# Tuning a minibinder against a Lactobacillus TRASH domain protein

The starting design was a 70-residue minibinder that laid an N-terminal loop and two helices against its target, a TRASH domain-containing protein from Lactobacillus. Every structure and binding outcome here is a computational prediction, not a measured result.

Target sequence, possibly one domain of the protein: MTKKEHRCGFCGEKLENDKPVFGDYFGLLYCSEKCLANRSLNHYYPTLREALEKEKKVPEKVCKVCGKDLTHANGITDHLFIDLNNHIFCSLECLGEWNHQFEADSWEEYYQFVFE

Starting binder: QNPNVNPYFSVEEQVIVWERQIERLRRQIAEARAEVAASDGRARRRWRRRLDRSQDMLANLERALAELLQ

Computed backbone of the complex, before any changes:
Amino acid sequence: MTKKEHRCGFCGEKLENDKPVFGDYFGLLYCSEKCLANRSLNHYYPTLREALEKEKKVPEKVCKVCGKDLTHANGITDHLFIDLNNHIFCSLECLGEWNHQFEADSWEEYYQFVFE
Amino acid sequence: QNPNVNPYFSVEEQVIVWERQIERLRRQIAEARAEVAASDGRARRRWRRRLDRSQDMLANLERALAELLQ
């Protein structure tokens, strides 16, 4: 079986056959959940004020994953993370959870499951 | 250009991946709709959130697939 080389969609490192592979819902592949989250991150704002100054469209002010109210985000305990599809989150972890769709125990397992 | 295309897949491979994900999402949406109808209170709210998430993902994937096949 011939396997193509693939690289992490964020850091560019080769996807290994002996390490887990993580995928977002578009099928981009990553070497870690952190890389998936960072690739999915479009904008970060330390405060709601900064987000409103930059965004032409007012985003929902509630984290899409946990439901946290972000109308009072202050940059100390509450930050705003916006993904590539303009959903808002209270943390990079929530943004990653929203965009994370699958993982496989290896690149080989992913390839077999998806293409064979 | 669609930033959600995996540069390490051929167009054919990308279509296979997105079609499989679309079918998975359609099954998840059907399940979530049934669970919303069959539940109430906190359980219904949880299933409605799952339904909304899956519907958003499906719409984004269908749009991406249509653009890829233009």
């Amino acid at each position: 079986m011939t396997k193509k080389e693939h690289r992490c969609g964020f850091c560019g490192e080769k996807l290994e056959n002996d390490k887990p592979v993580f995928g977002d819902y578009f099928g981009l592949l990553y070497c870690s959940e952190k890389c998936l989250a960072n690739r999915s991150l479009n904008h970060y704002y330390p405060t709601l004020r900064e987000a409103l100054e930059k965004e032409k469209k007012v985003p929902e002010k509630v984290c899409k994953v946990c439901g946290k109210d972000l109308t009072h985000a202050n940059g100390i305990t509450d930050h705003l993370f916006i993904d590539l599809n303009n959903h808002i989150f209270c943390s990079l972890e929530c943004l990653g959870e929203w965009n994370h769709q699958f993982e496989a125990d290896s690149w080989e397992e992913y390839y077999q499951f998806v293409f064979e | 250009q669609n930033p959600n295309v995996n540069p390490y897949f051929s167009v054919e491979e990308q279509v296979i991946v997105w079609e499989r994900q679309i079918e998975r999402l359609r099954r998840q949406i059907a399940e979530a709709r049934a669970e919303v109808a069959a539940s109430d209170g906190r359980a219904r709210r949880r299933w409605r959130r799952r339904l909304d998430r899956s519907q958003d993902m499906l719409a984004n994937l269908e749009r991406a697939l249509a653009e890829l096949l233009q």

The binder's Asn4, Trp18, Met57, Asn60 and Leu61 gathered around the target's aromatic pair, Tyr25 and Phe26. Helix 1 covered target Val114 and Phe115, while helix 2 reached target His87 and Trp98. Each mutant was built on the baseline, meaning the best design so far, and compared with it.

## 1. Asn4→Tyr/Tyr8→Asp

With Asn4→Tyr/Tyr8→Asp, the modelled interface improved. In the binder's loop, Asn4 had touched only target Phe26, whereas Tyr4 also reached target Leu28 and Leu84 and hydrogen-bonded to Ser40. Binder position 8 traded contact with target His6 and Arg7 for a salt bridge to Lys3. Both a ring on a hydrophobic patch and an acid beside a lysine could have helped. This mutant became the baseline.

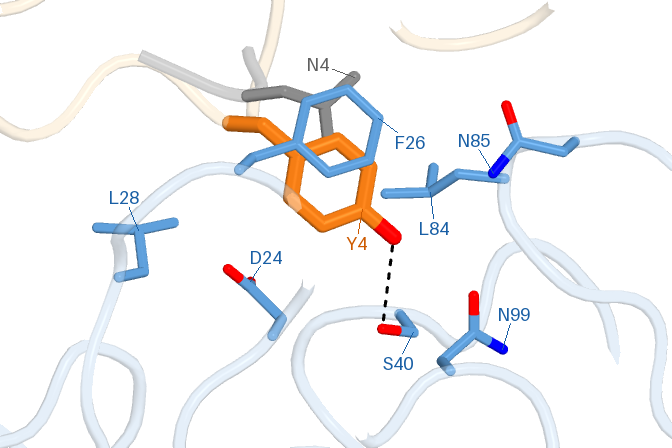
Asn4→Tyr, with the old side chain gray, the new one orange, and target residues including Phe26, Leu28, Ser40 and Leu84 blue. These views use one predicted model apiece and draw its polar contacts as dashes; some don't hold up in repeat predictions, and the text doesn't count them.

## 2. Arg20→His/Asp56→Lys

Arg20→His/Asp56→Lys left predicted binding about the same, so the baseline stayed. On helix 1, position 20 shifted from target Phe115 and Glu116 to Phe113 and Val114. On helix 2, Lys56 lost the aspartate's hydrogen bonds to target His87 and Trp98 and approached the like charge of target Lys64. A new salt bridge from binder Glu13 to target Lys4 may have compensated.

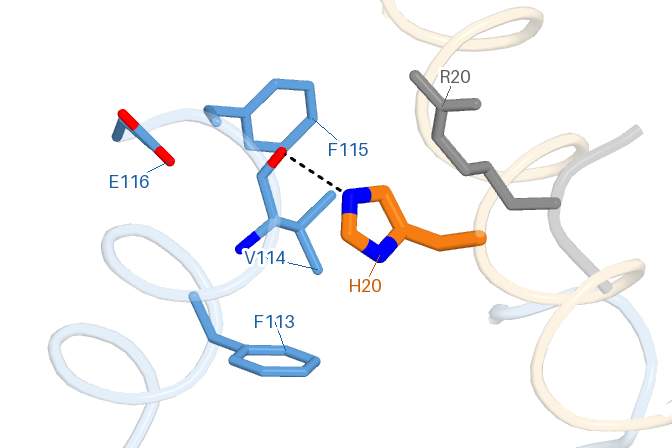
Arg20→His beside target Phe113, Val114, Phe115 and Glu116.

## 3. Pro3→Tyr/Met57→Tyr

Predicted binding for Pro3→Tyr/Met57→Tyr was far weaker. In the loop, Tyr3 lay against target Arg39 but lacked proline's backbone hydrogen bond to it. On helix 2, Tyr57 retained methionine's contacts with target Tyr25 and Trp98 and added hydrogen bonds, while binder Gln21 lost its bond to the Tyr25 backbone. The bulky rings may have disturbed the fit, though the contacts hardly explain so large a drop.

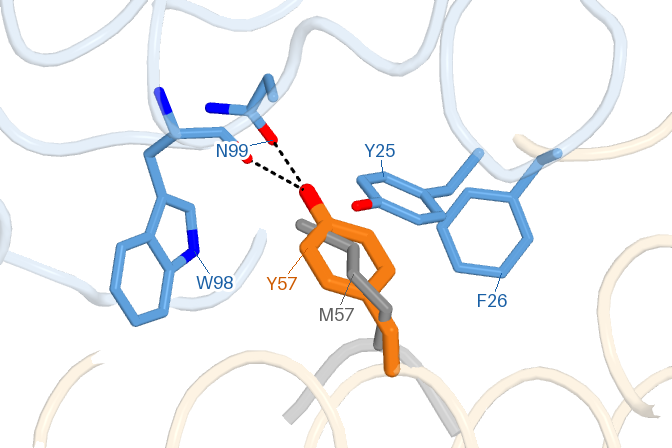
Met57→Tyr among target Tyr25, Phe26, Trp98 and Asn99.

## 4. Val5→Ile/Leu61→His/Arg63→Met

After Val5→Ile/Leu61→His/Arg63→Met, the modelled interface deteriorated sharply, and the binder could not be placed reliably. Its Val5 and Arg63 had only grazed the target, while Leu61 had rested against target Tyr25 and Phe26. A polar histidine in that hydrophobic contact is the likeliest cause, but there were no dependable new contacts to check.

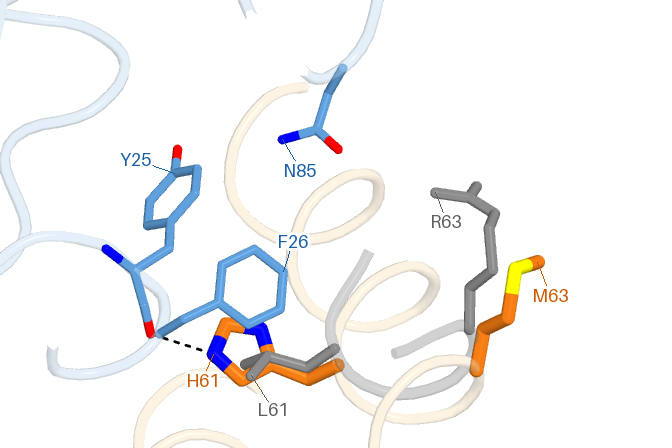
Leu61→His and Arg63→Met with target Tyr25, Phe26 and Asn85.

## 5. Leu25→Ile/Asp56→Gly

Leu25→Ile/Asp56→Gly was predicted to diminish binding. On helix 1, the binder's Leu25 had leaned on target Tyr25, which isoleucine merely brushed. Binder Gly56 kept none of the aspartate's contacts with target His87 and Trp98. Looser packing could account for the decline, as could glycine's tendency to destabilize a helix.

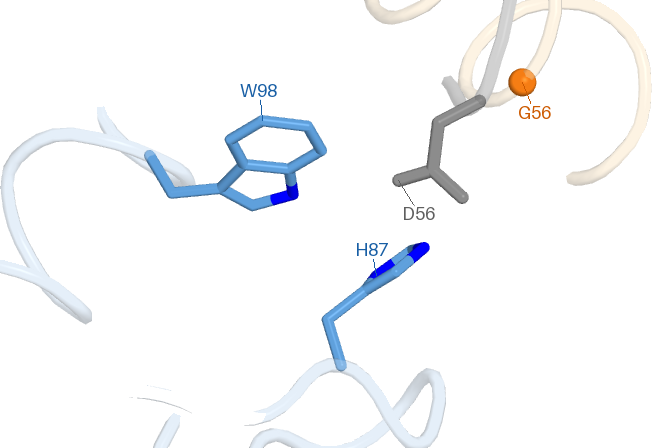
Asp56→Gly opposite target His87 and Trp98.

## 6. Tyr4→Thr/Glu13→His/Leu25→Thr

The mutant Tyr4→Thr/Glu13→His/Leu25→Thr had much weaker predicted binding. The binder's small Thr4 reached only target Leu28, giving up Phe26, Leu84 and Ser40. On helix 1, His13 lost glutamate's contacts with target Met1 and Phe115, although Thr25 gained a hydrogen bond to target Gln101. Removing the loop's ring was plausibly costly, but its share cannot be separated from the other swaps.

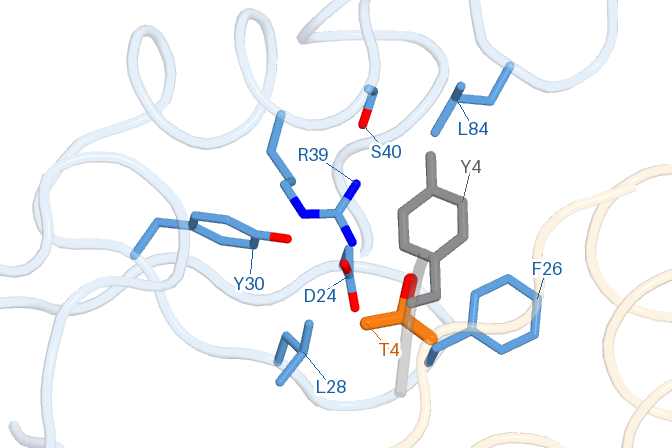
Tyr4→Thr near target Phe26, Leu28, Ser40 and Leu84.

## 7. Phe9→Gln/Arg53→Tyr

With Phe9→Gln/Arg53→Tyr, the modelled interface deteriorated greatly. The loop's Phe9 had covered target Gly27, Tyr111 and Phe115, whereas glutamine offered only a hydrogen bond to Tyr111. On helix 2, position 53 stayed against target Trp98, its hydrogen bond moving from the backbone of Glu97 to that of Trp98. Lost hydrophobic cover may have mattered, as may the loss of arginine's flexibility and charge.

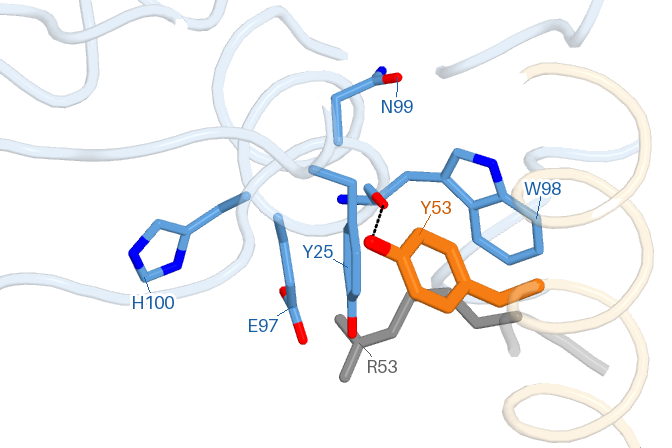
Arg53→Tyr alongside target Tyr25, Glu97, Trp98 and His100.

## 8. Tyr4→Phe/Asn60→Gln

Tyr4→Phe/Asn60→Gln made predicted binding weaker. Lacking the hydroxyl, binder Phe4 kept target Phe26 and Leu84 but lost Leu28 and the hydrogen bond to Ser40. On helix 2, Gln60 met target Phe26 and Asn85 just as asparagine had. The cost could have come from the altered loop contacts or from accommodating a longer amide.

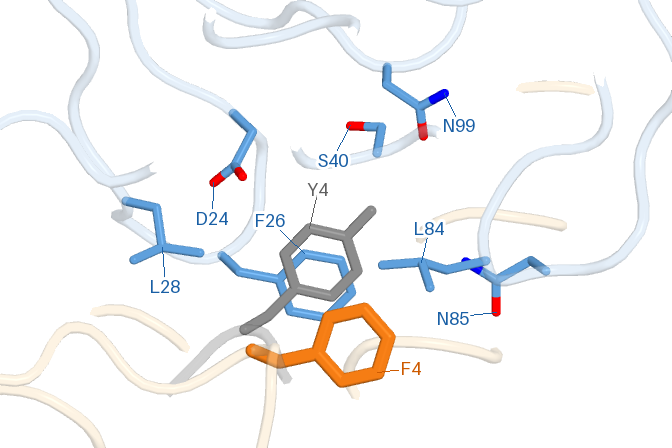
Tyr4→Phe with target Phe26, Leu28, Ser40 and Leu84.

## 9. Pro3→Gln/Met57→Ile

Pro3→Gln/Met57→Ile was predicted to diminish binding severely. Binder Gln3 preserved proline's contacts with target Arg39 and Leu84. Binder Ile57, however, held only target Tyr25, losing Trp98 and Asn99. That points tentatively to position 57, where a short, β-branched side chain may lack the reach to span the site.

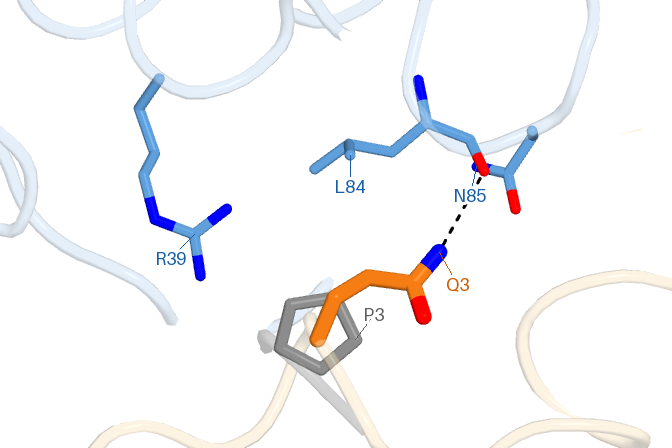
Pro3→Gln next to target Arg39, Leu84 and Asn85.

## 10. Met57→Gln/Ala64→Ser

Predicted binding for Met57→Gln/Ala64→Ser was stronger, and both swaps were carried forward. Binder Gln57 stayed against target Tyr25 and exchanged methionine's other contacts for a hydrogen bond to the target's Trp98 backbone. Further along helix 2, Ser64 touched target Phe26 as alanine had. Tyrosine at 57 had also made that hydrogen bond, so glutamine's slim, methionine-like shape may have mattered more than the bond itself. Binder Glu13 also gained a salt bridge to target Lys4.

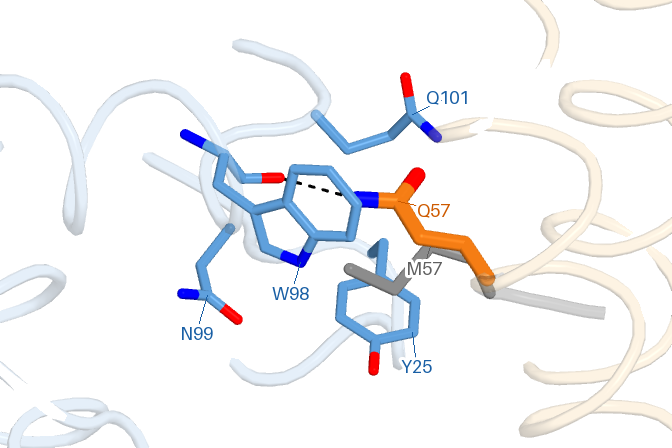
Met57→Gln among target Tyr25, Trp98, Asn99 and Gln101.

## 11. Pro3→Arg/Phe9→Leu/Asp56→Glu

Pro3→Arg/Phe9→Leu/Asp56→Glu was predicted to boost binding and became the baseline. Binder Arg3 kept the backbone hydrogen bond to target Arg39 and added contact with Leu84. Binder position 9 moved from target His6 and Phe115 to Tyr111, and Glu56 on helix 2 held target His87 while leaving Trp98.

The loop's Tyr4, Asn6 and Asp8 gained hydrogen bonds to target Ser40, Tyr111 and Arg7, respectively. A better-seated loop is a reasonable explanation, though no single swap can take the credit.

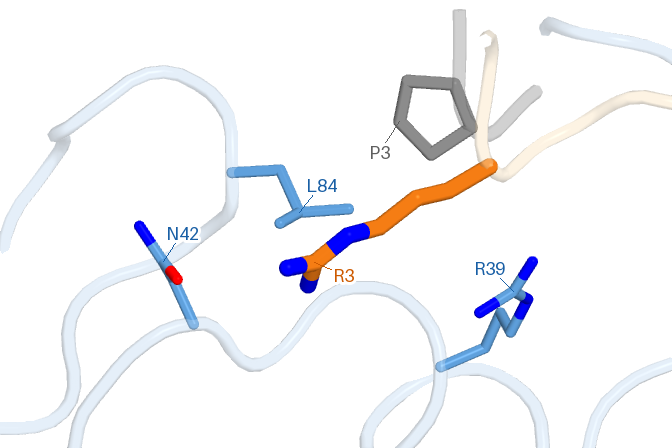
Pro3→Arg beside target Arg39, Asn42 and Leu84.

## 12. Asn60→His/Leu61→Val

Asn60→His/Leu61→Val made little difference to predicted binding and was not kept. Binder His60 retained the hydrogen bond to target Tyr25, lost the one to Asn85 and touched Phe26. Binder Val61 still met both target rings, suggesting that a smaller hydrophobic side chain could do leucine's job.

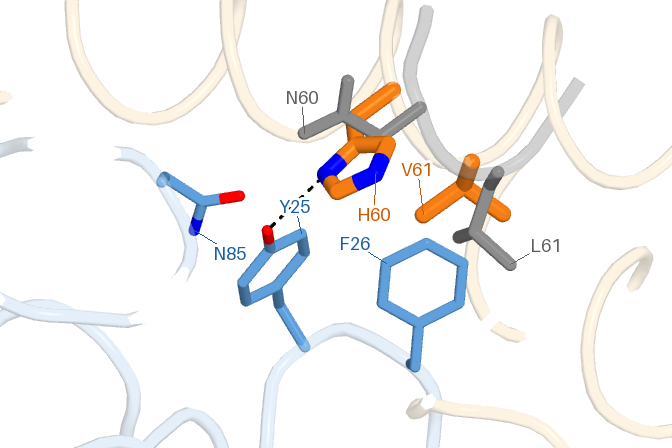
Asn60→His and Leu61→Val facing target Tyr25, Phe26 and Asn85.

## 13. Glu13→Ile/Arg20→Glu/Asn60→Asp

With Glu13→Ile/Arg20→Glu/Asn60→Asp, predicted binding held roughly steady, and the baseline stood. Binder Ile13 kept target Phe115 and added Met1 and Thr2. Binder Glu20 stayed against target Val114 but lost arginine's hydrogen bonds and its salt bridge to target Glu116. On helix 2, Asp60 hydrogen-bonded to target Tyr25 and His87 instead of Tyr25 and Asn85. Gains and losses may have cancelled, or each may have been small.

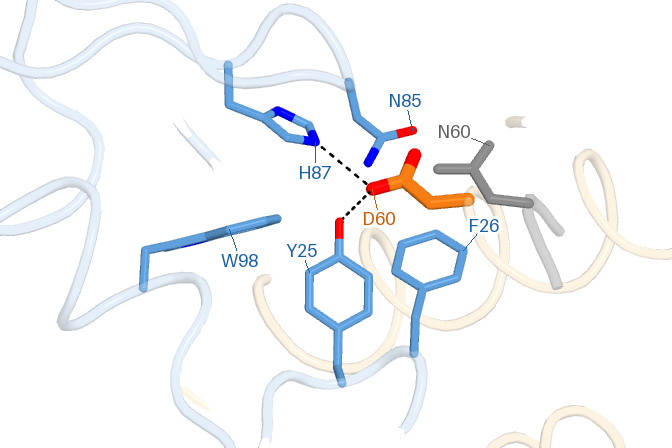
Asn60→Asp near target Tyr25, Asn85 and His87.

## 14. Tyr4→Phe/Asp8→Phe/Gln28→Glu

Tyr4→Phe/Asp8→Phe/Gln28→Glu was about neutral for predicted binding, leaving the baseline in place. Binder Phe4 lost the bond to target Ser40 but covered Phe26, Leu28 and Leu84. Binder Phe8 lay against target Arg7 instead of bonding to its backbone, and Glu28 on helix 1 preserved the hydrogen bond to target Gln101. The hydroxyl at position 4 thus appeared dispensable here, which cautions against blaming its loss alone for mutant 8.

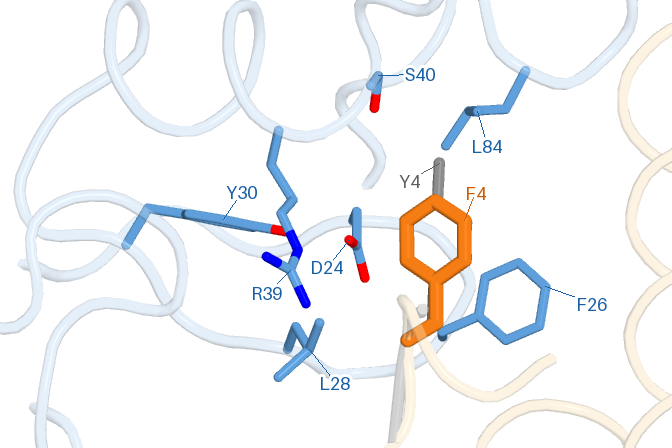
Tyr4→Phe amid target Asp24, Phe26, Leu28, Ser40 and Leu84.

## 15. Glu13→Ser/Arg20→Ala

Predicted binding after Glu13→Ser/Arg20→Ala was essentially unchanged, and neither swap was adopted. Binder Ser13 still touched target Phe115 and added a hydrogen bond to the Met1 backbone. Binder Ala20 kept contact with target Val114 while shedding all of arginine's polar links. Together with the histidine and glutamate variants, this suggested that those links contributed little.

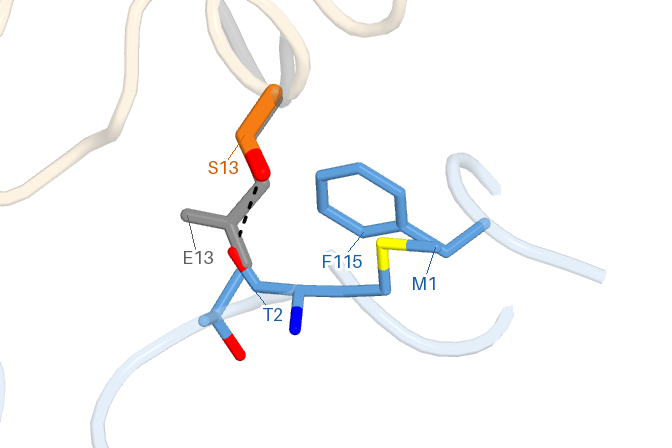
Glu13→Ser with target Met1, Thr2 and Phe115.

## 16. Gln28→Met/Leu61→Gly

With Gln28→Met/Leu61→Gly, the modelled interface deteriorated drastically, and no trustworthy bound arrangement emerged. Binder Gln28 had hydrogen-bonded to target Gln101, and binder Leu61 had covered target Tyr25 and Phe26. Glycine would remove that cover and could loosen helix 2. This reading fits the histidine and valine results at 61, although Met28 may have contributed.

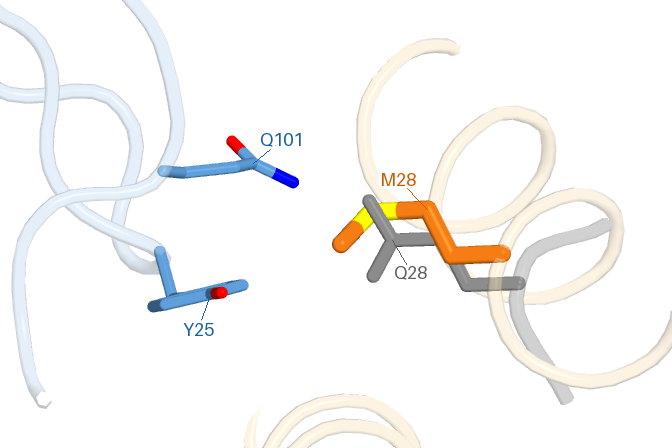
Gln28→Met close to target Tyr25 and Gln101.

## 17. Asp8→Phe/Leu9→Ile/Glu13→Arg

Asp8→Phe/Leu9→Ile/Glu13→Arg gave weaker predicted binding. Binder Phe8 again replaced a hydrogen bond to target Arg7 with packing, while binder Ile9 lost target Tyr111 and only skimmed His6. Binder Arg13 touched target Val114 and Phe115 but brought a positive charge near Lys4. Since Phe8 had been tolerated in mutant 14, the lost packing at 9 and the repulsion at 13 are the likelier causes.

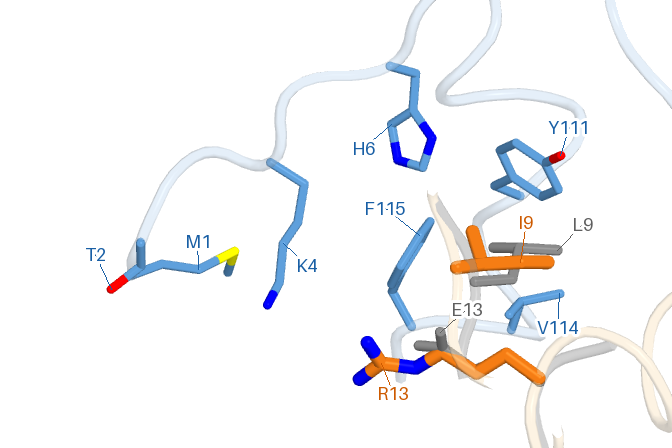
Glu13→Arg and Leu9→Ile with target Lys4, His6, Tyr111, Val114 and Phe115.

## The best design and what this target wants

Mutant 11 was the best overall, with far stronger predicted binding than the start. It carried Pro3→Arg/Asn4→Tyr/Tyr8→Asp/Phe9→Leu/Asp56→Glu/Met57→Gln/Ala64→Ser.

Final binder: QNRYVNPDLSVEEQVIVWERQIERLRRQIAEARAEVAASDGRARRRWRRRLDRSQEQLANLERSLAELLQ

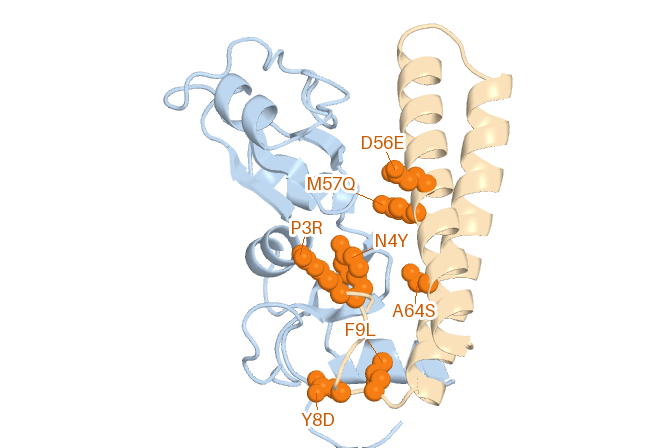
The whole final complex, with the target pale blue, the binder pale orange and side chains that differ from the start as orange spheres.

Because swaps always came in groups, preferences at single positions remain inferences. Above all, the predictions favor enclosing target Tyr25 and Phe26, using an aromatic ring at binder position 4, an aliphatic side chain such as leucine or valine at 61, and a slim, flexible one such as glutamine at 57. Binder Trp18 and Gln21 also lined this patch, and binder Ile16 and Val17 covered target Phe115, but these were never varied.

Around that core, the predictions favor leucine at binder position 9 against target Tyr111, a backbone hydrogen bond from position 3 to target Arg39 and, less strictly, glutamate at 56 beside target His87. Binder position 20 accepted very different side chains, and 13 and 60 accepted several.

On the binder, the predictions favor avoiding glycine at 56 or 61, histidine at 61, a small polar residue at 4, tyrosine or isoleucine at 57, glutamine or isoleucine at 9, and a positive charge at 13, where it would face the target's Lys4.